Engineer: The target is a helix-turn-helix domain-containing protein from Ligilactobacillus ruminis: MLNLNELKAERIRRGYSVEGLAQKMGHRKDWIYRRESGQATLGAYEFIEICQAMGCTEEETFSLFARLSHNWDKKGEDNLIHQ

The starting antibody Fv, numbered sequentially along its heavy (HC) and light (LC) chains, is: VH: QVQLQESGPGLVKPSETLSLTCTVSGGSINDIELYWGWIRQPPGKGLEWIGSIYYSGWADYNPSLKSRVTISVDTSKNQFSLKMNSMTAADTAVYYCARAKYIETPTAAGPGFRNIDYWGQGTLVTVSS VL: QSALTQPPSVSGAPGQRVAISCTGSSANILGGNPVHWYQQLPRTAPKLLIYGNSNRPSGVPDRFSGSQSGTSASLVITGLQPEDEADYFCQSWDNESYYAVFGTGTKVTVL

Computed backbone of the complex, before any changes:
Amino acid sequence: MLNLNELKAERIRRGYSVEGLAQKMGHRKDWIYRRESGQATLGAYEFIEICQAMGCTEEETFSLFARLSHNWDKKGEDNLIHQ
Amino acid sequence: QVQLQESGPGLVKPSETLSLTCTVSGGSINDIELYWGWIRQPPGKGLEWIGSIYYSGWADYNPSLKSRVTISVDTSKNQFSLKMNSMTAADTAVYYCARAKYIETPTAAGPGFRNIDYWGQGTLVTVSS
Amino acid sequence: QSALTQPPSVSGAPGQRVAISCTGSSANILGGNPVHWYQQLPRTAPKLLIYGNSNRPSGVPDRFSGSQSGTSASLVITGLQPEDEADYFCQSWDNESYYAVFGTGTKVTVL
């Protein structure tokens, strides 16, 4: 189970609005919202597409995926060591 | 009502490490729209952003200070902290902890932005032998 | 790191209008990032005064207003009061390094 809050946090960190990012990707305004909230499935292709739209490098994309997947392995621990 | 309070030593010797803690009350540090920052102000001078941290531990730093600054968070204590190595007289300043809140713009063309809506009272740190 | 440029001081008599400029670069105000303003009364922490170029938080009098045009932002105080004597800082965001950039600060003196 991916930690979708880390996806929302990175979008906010990079300064993208929900509607602005969805429109940049050619999607309806609720497209990002539904994937950040878990109302729609976030697949690997959609995750990469979002990262590309946010201007993430390949290294940044892998780092963000690690953030999304890390909390799945550590129940009750939400803090990640940041480097 | 949210309040931020700095704690730590007011006097640091040259070359030693500053360690400050900010305690957050009246609200939770665990909020995905909030960033927790450190700012300093040398006496009679302007404000300088040191860095910020998201509650999961992701931090960003002022590039000019990044090599000697570490910001950390302890969600169980509702606290975040600053360590700054290799202190010199030039680092004498009032140090503030702060909350930065993300604000979504109403238009697709406008970026979201962050403003600092709560500041601690500040703590003077003097670097002197 | 570049700071946003403000005049070092402005002054006015009670009831007058004063304006404070804040000039940035392509990495901040020119890049479309909004400007925020902080009031710092003597020996106190800064307090948010204006955010998102022109919005007033609750409790801030309407004699304070903000605007942005081109490479500059402006804070205007109308009906200047003795309690408005303070330092005023603008602030924007650097999108390349993800940190806050502050203005150099302006001391407002009430004559």
């Amino acid at each position: 189970m991916l930690n979708l809050n880390e996806l929302k946090a990175e979008r906010i960190r990079r300064g993208y609005s929900v509607e602005g990012l969805a429109q940049k990707m050619g999607h309806r305004k609720d497209w990002i919202y539904r994937r950040e909230s878990g109302q729609a499935t976030l697949g690997a292709y959609e995750f990469i597409e979002i990262c590309q739209a946010m201007g993430c490098t390949e290294e940044e994309t892998f780092s963000l995926f690690a953030r999304l997947s890390h909390n799945w392995d550590k129940k009750g621990e939400d803090n990640l060591i940041h480097q | 009502q949210v309040q931020l309070q700095e704690s730590g030593p007011g006097l640091v010797k040259p070359s030693e490490t500053l360690s400050l803690t900010c305690t957050v009350s009246g609200g939770s540090i665990n909020d995905i729209e909030l960033y927790w920052g450190w700012i300093r102000q040398p006496p009679g001078k302007g404000l300088e952003w040191i860095g910020s941290i998201y509650y999961s531990g992701w931090a960003d730093y002022n590039p000019s200070l990044k090599s000697r600054v570490t910001i950390s968070v302890d969600t169980s204590k509702n606290q975040f902290s600053l360590k700054m190595n290799s202190m010199t007289a030039a680092d004498t300043a009032v140090y503030y902890c702060a909350r930065a809140k993300y604000i979504e713009t109403p238009t697709a063309a406008g970026p979201g932005f962050r403003n600092i809506d709560y500041w601690g009272q500040g703590t003077l740190v003097t670097v002197s032998s | 790191q570049s700071a946003l440029t403000q005049p070092p001081s402005v002054s006015g008599a009670p009831g007058q209008r004063v304006a404070i400029s804040c000039t940035g670069s392509s990495a901040n105000i020119l890049g479309g990032n909004p400007v925020h303003w902080y009031q710092q009364l003597p020996r106190t922490a800064p307090k948010l005064l204006i955010y998102g170029n022109s919005n007033r938080p609750s409790g801030v009098p309407d004699r304070f207003s903000g605007s942005q045009s081109g490479t500059s932002a402006s804070l205007v105080i109308t009906g200047l009061q003795p309690e408005d004597e303070a330092d005023y800082f603008c602030q924007s965001w650097d999108n390349e390094s993800y940190y806050a950039v502050f203005g150099t600060g302006t001391k407002v003196t009430v004559l």

Analyst: All structures and binding effects here are predictions, not measurements, and may be mistaken.

Engineer: What does the first step, HC A59P/Y102K, do?

Analyst: The starting design has no reliable placement on the target, so the old residues' contacts are unknown. The pair is predicted to be harmful and is dropped. The variant cannot be placed either, leaving the loss unexplained.

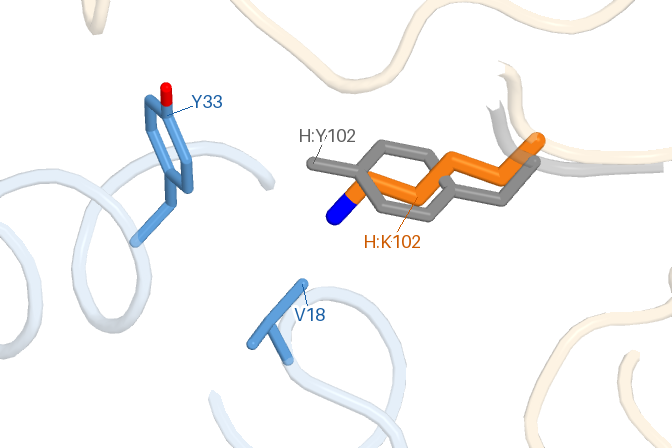
HC Y102K near target V18 and Y33, with the old side chain gray, the new one orange and target residues blue. Dashes in these pictures mark polar contacts in a single prediction; the discussion ignores those that don't recur across predictions.

Engineer: What about HC P106A, in CDR-H3?

Analyst: The proline has no assignable partners. Replacing it is predicted to be harmless but brings no gain, and the pose remains uncertain. The start is still the working design.

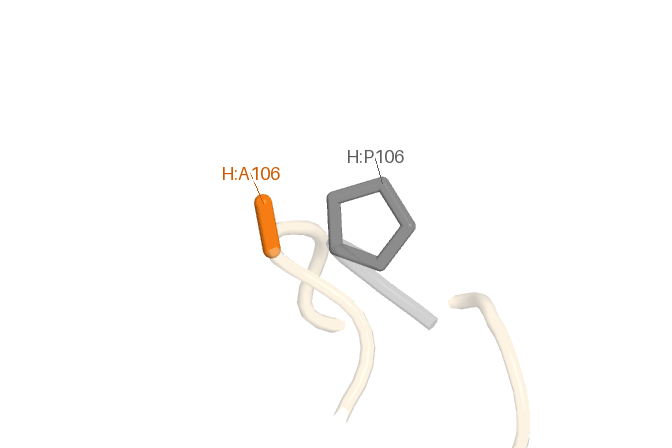
HC P106A, with no target residue near enough to draw.

Engineer: And HC Y54F with LC Y98K?

Analyst: These tyrosines sit in CDR-H2 and CDR-L3, their contacts unknown. The predicted effect is neutral, again without a trustworthy pose, and neither swap is kept.

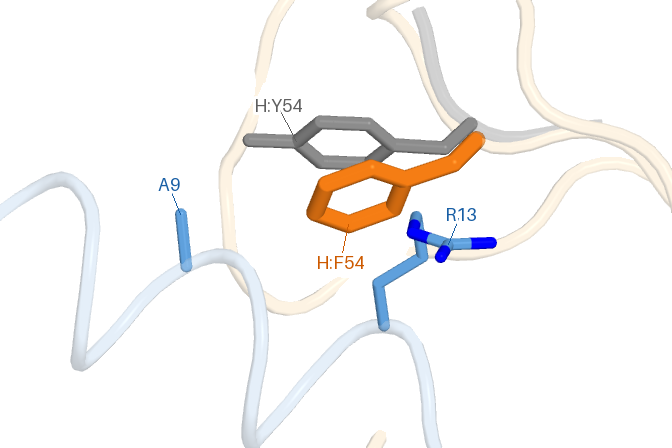
HC Y54F beside target A9 and R13.

Engineer: HC E33L removes a charge from CDR-H1. Does that matter?

Analyst: What the glutamate touches is unclear at this point. The swap is predicted to make little difference and is set aside. Leucine has no dependable contacts to interpret.

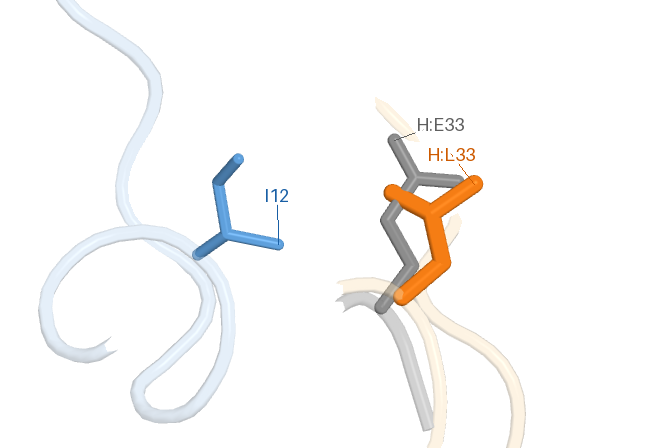
HC E33L near target I12.

Engineer: How does HC P111F with LC W93Y fare?

Analyst: Neither old residue, in CDR-H3 and CDR-L3 respectively, has known partners. Together the swaps are predicted to be helpful, and they enter the working design. A credible pose emerges, with HC F111 against target G15 and Y16 in a loop between helices, while LC Y93 makes no consistent contact. The phenyl ring may suit the exposed backbone around glycine, but neither swap can be credited alone.

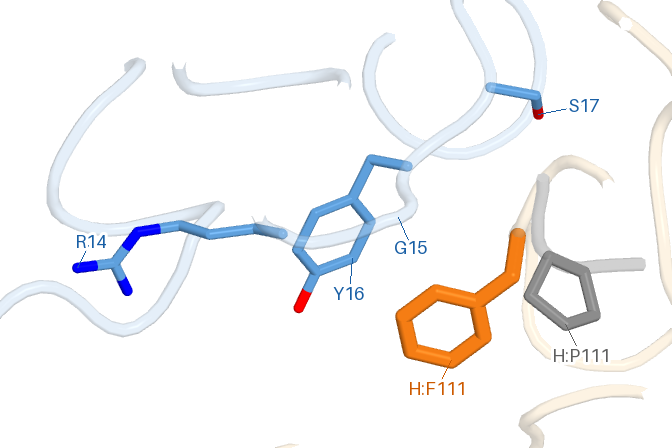
HC P111F with target R14, G15, Y16 and S17.

Engineer: What happens with HC D60E/F111E?

Analyst: HC D60, in CDR-H2, forms a salt bridge with target R13, and HC F111 covers target G15 and Y16. This step is predicted to be harmful, so both stay. The pose becomes uncertain, perhaps because a charge replaces the packing ring, or because the longer acid fits the salt bridge poorly.

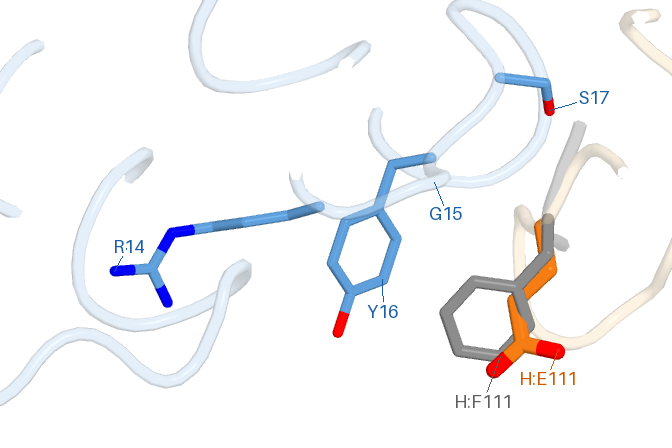
HC F111E with target R14, G15, Y16 and S17.

Engineer: And HC R114H, in CDR-H3?

Analyst: The arginine hydrogen-bonds to the backbone of target R13. Histidine is predicted to be harmless, though it is not adopted. It bonds to the backbone of target I12 instead, and the pose shifts. HC Y35 trades a backbone bond at target A9 for one at R13, LC Y93 also reaches that backbone, and HC W58 loses target W72 but gains R13. These exchanges may roughly cancel.

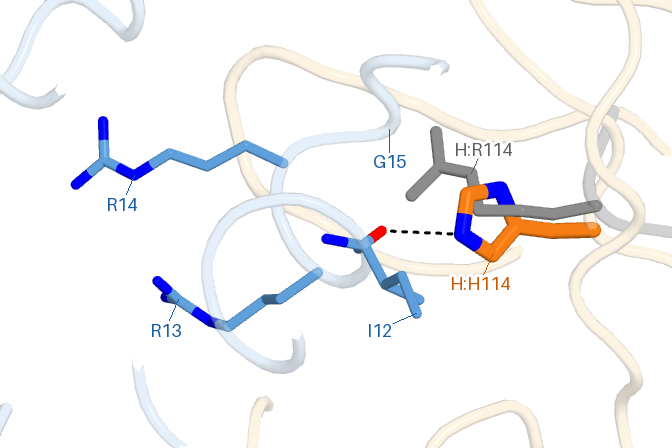
HC R114H beside target I12, R13, R14 and G15.

Engineer: What if the step is HC E104L/R114W?

Analyst: HC E104, also in CDR-H3, makes a salt bridge with target R11, rests against S17 and V18, and hydrogen-bonds to the V18 backbone. HC R114 has its backbone bond to target R13. The combination is predicted to be harmful and is discarded. No clear pose survives. Leucine cannot reproduce the acid's polar contacts, and tryptophan may be too bulky, so either could be responsible.

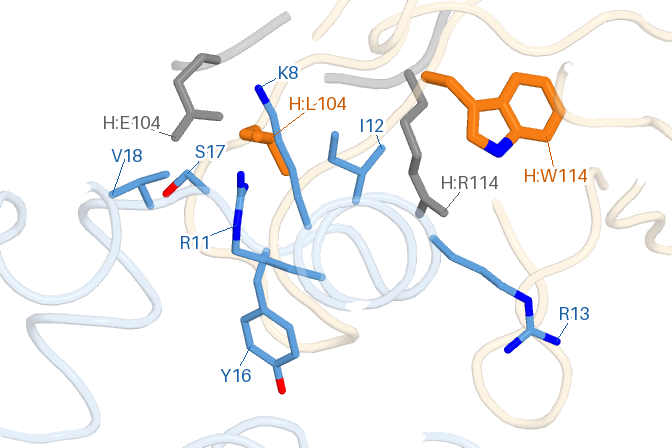
HC E104L/R114W overlaid on the earlier pose, with target residues including R11, R13, S17 and V18.

Engineer: How about HC E104R with LC Y98E?

Analyst: HC E104 holds target R11 and V18 as before, while LC Y98 lies against target R13 and R14 and hydrogen-bonds to R14. The prediction is harmful, leaving the working design unchanged. The variant cannot be placed reliably. Arginine could repel target R11, and the LC glutamate gives up aromatic packing, but the two effects are not separated.

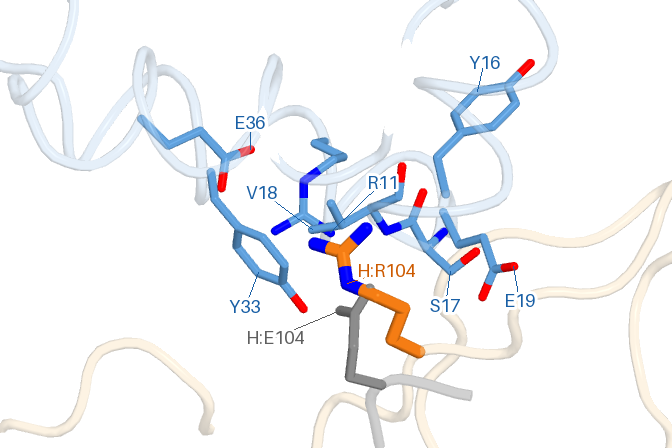
HC E104R overlaid on the earlier pose, with target residues including R11, S17, V18 and E19.

Engineer: What comes of HC W58E/G112V?

Analyst: HC W58, in CDR-H2, leans on target R67 and W72. HC G112, in CDR-H3, shares a backbone-to-backbone hydrogen bond with target G15. Changing both is predicted to be severely harmful, and neither swap goes forward. With no convincing pose left, plausible causes are the loss of a broad aromatic surface and a branched side chain crowding the closely paired backbones.

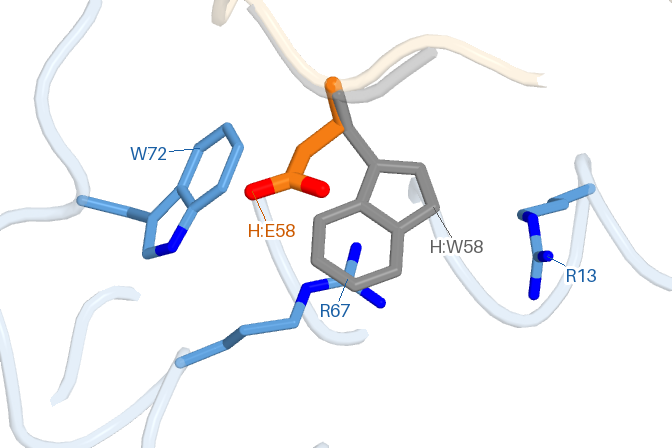
HC W58E overlaid on the earlier pose, with target R13, R67 and W72.

Engineer: HC I32V shortens a CDR-H1 side chain. What follows?

Analyst: The isoleucine sits against target N5 and K8, on a helix. Valine is predicted to be helpful and joins the working design. It keeps those contacts and adds target A9, suggesting that the smaller hydrophobic group nestles better against the helix.

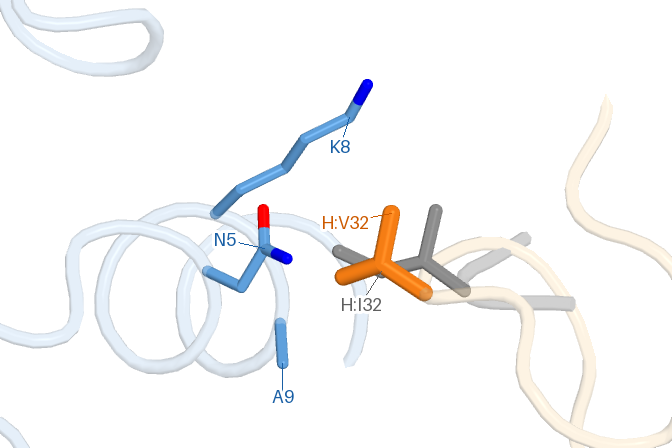
HC I32V with target N5, K8 and A9.

Engineer: And HC T107S?

Analyst: This CDR-H3 threonine has no lasting contact with the target. The swap is predicted to be neutral and is not retained. HC S107 gains a backbone hydrogen bond with target S17, which may only compensate for a bond otherwise made to water.

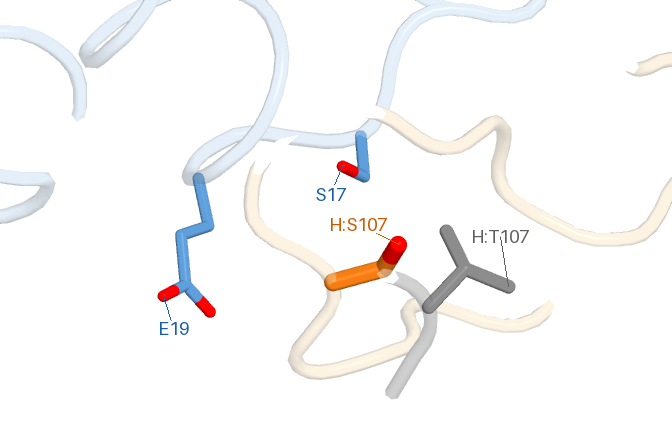
HC T107S near target S17 and E19.

Engineer: What does HC V32D/E33Q do?

Analyst: HC V32 meets target N5, K8 and A9, while HC E33 lies along K8 and forms a salt bridge with it. The pair is predicted to be harmful and is left out. In a shifted pose, HC D32 takes over the salt bridge but loses target N5 and A9, and HC Q33 only grazes K8. HC Y102 gains a bond to the target S17 backbone. Relocating the charge apparently does not make up for the lost packing.

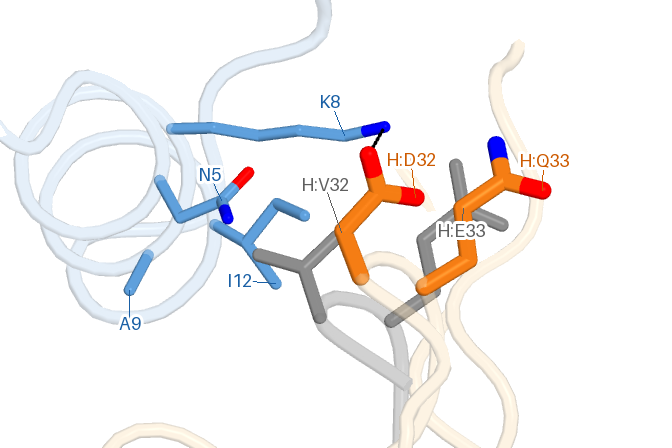
HC V32D/E33Q with target N5, K8, A9 and I12.

Engineer: How does HC G112T do on its own?

Analyst: The glycine pairs its backbone with that of target G15. Threonine is predicted to be harmful, so glycine stays. The pose turns unreliable, as with the earlier pair containing valine here. This position probably needs glycine's small size or its backbone flexibility.

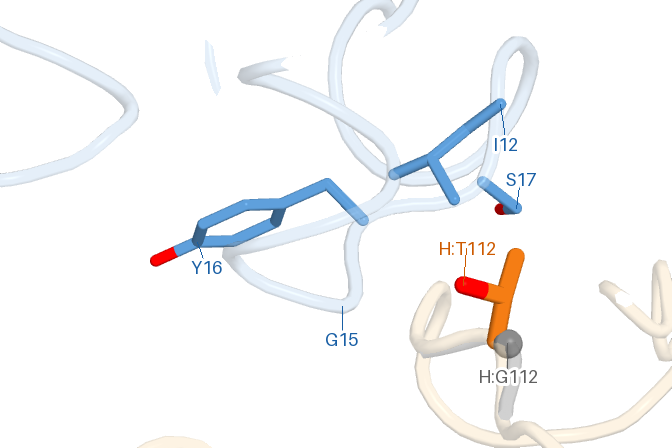
HC G112T beside target I12, G15, Y16 and S17.

Engineer: What about HC Y102F, in CDR-H3?

Analyst: The tyrosine rests on target I12 and hydrogen-bonds to the Y16 backbone. Removing its hydroxyl is predicted to be very helpful, and the working design takes the swap. The pose shifts, with the ring contacting target I12, G15, Y16 and S17. HC Y54 and W58 gain packing against target R13 while losing A9 and R67 respectively. HC Y55 reaches target N5, and HC Y35 loses its backbone bond to target A9. The hydroxyl may have held the ring away from a snugger fit.

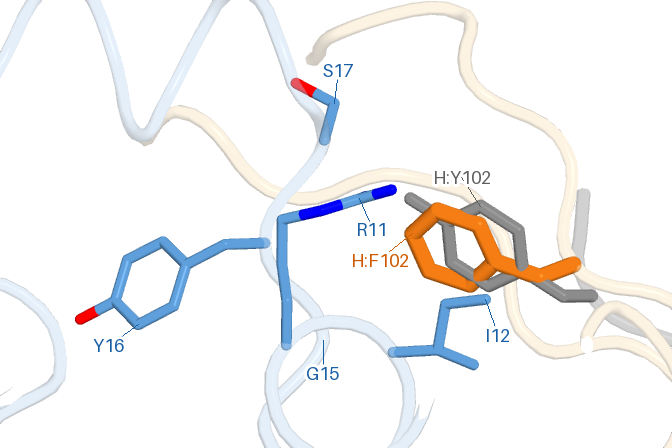
HC Y102F with target R11, I12, G15, Y16 and S17.

Engineer: And HC S56N, in CDR-H2?

Analyst: The serine only brushes target E6, R67 and N79. Asparagine is predicted to be harmless but no better, and is not kept. It hydrogen-bonds to target E6, while HC Y35 and Y55 lose their packing against target I12 and N5, possibly offsetting the gain.

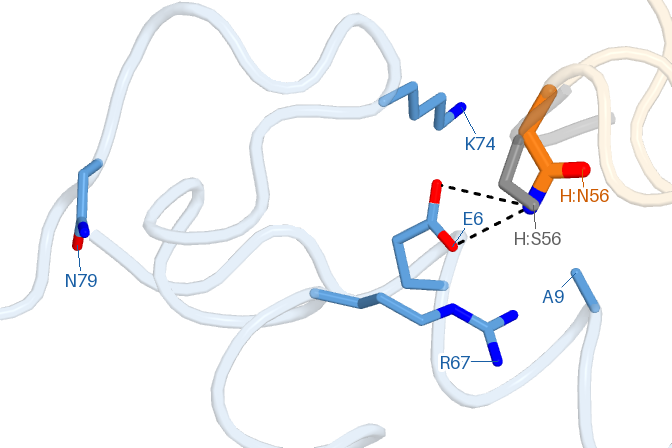
HC S56N with target E6, A9, R67, K74 and N79.

Engineer: Which design is best overall?

Analyst: The one carrying HC I32V/Y102F/P111F and LC W93Y: VH: QVQLQESGPGLVKPSETLSLTCTVSGGSINDVELYWGWIRQPPGKGLEWIGSIYYSGWADYNPSLKSRVTISVDTSKNQFSLKMNSMTAADTAVYYCARAKFIETPTAAGFGFRNIDYWGQGTLVTVSS VL: QSALTQPPSVSGAPGQRVAISCTGSSANILGGNPVHWYQQLPRTAPKLLIYGNSNRPSGVPDRFSGSQSGTSASLVITGLQPEDEADYFCQSYDNESYYAVFGTGTKVTVL

It is predicted to be far better than the start, with moderate confidence in its modelled interface.

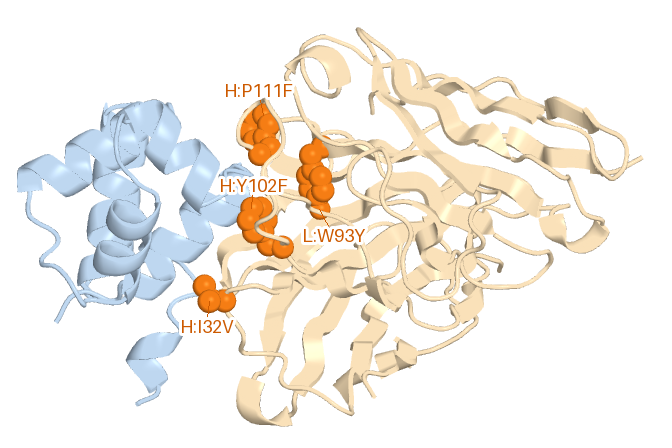
The whole final complex, with the target pale blue, the binder pale orange and side chains that differ from the start as orange spheres.

Engineer: So what does this target want from a binder?

Analyst: The predictions favor a CDR-H3 fitted closely to target I12 and the G15 to S17 loop. That means nonpolar rings at HC 102 and 111, with the clearest evidence at 102, and glycine at HC 112, whose backbone pairs with the loop as that of HC G110 does. Against the helix at target N5, K8 and A9, they favor a small hydrophobic residue at HC 32.

Around this core, the acids HC E33, E104 and D60 meet target K8, R11 and R13 respectively. The aromatics HC Y54 and W58 cover target R13, and LC Y98 covers target R14. Their individual importance is less certain, since they mostly change in pairs.

The predictions argue against branched residues at HC 112 and, more tentatively, against removing the HC 104 acid or putting charges in place of packing residues at HC 32, 58, 102 and 111. Here they tend to reward close packing more than an extra hydrogen bond.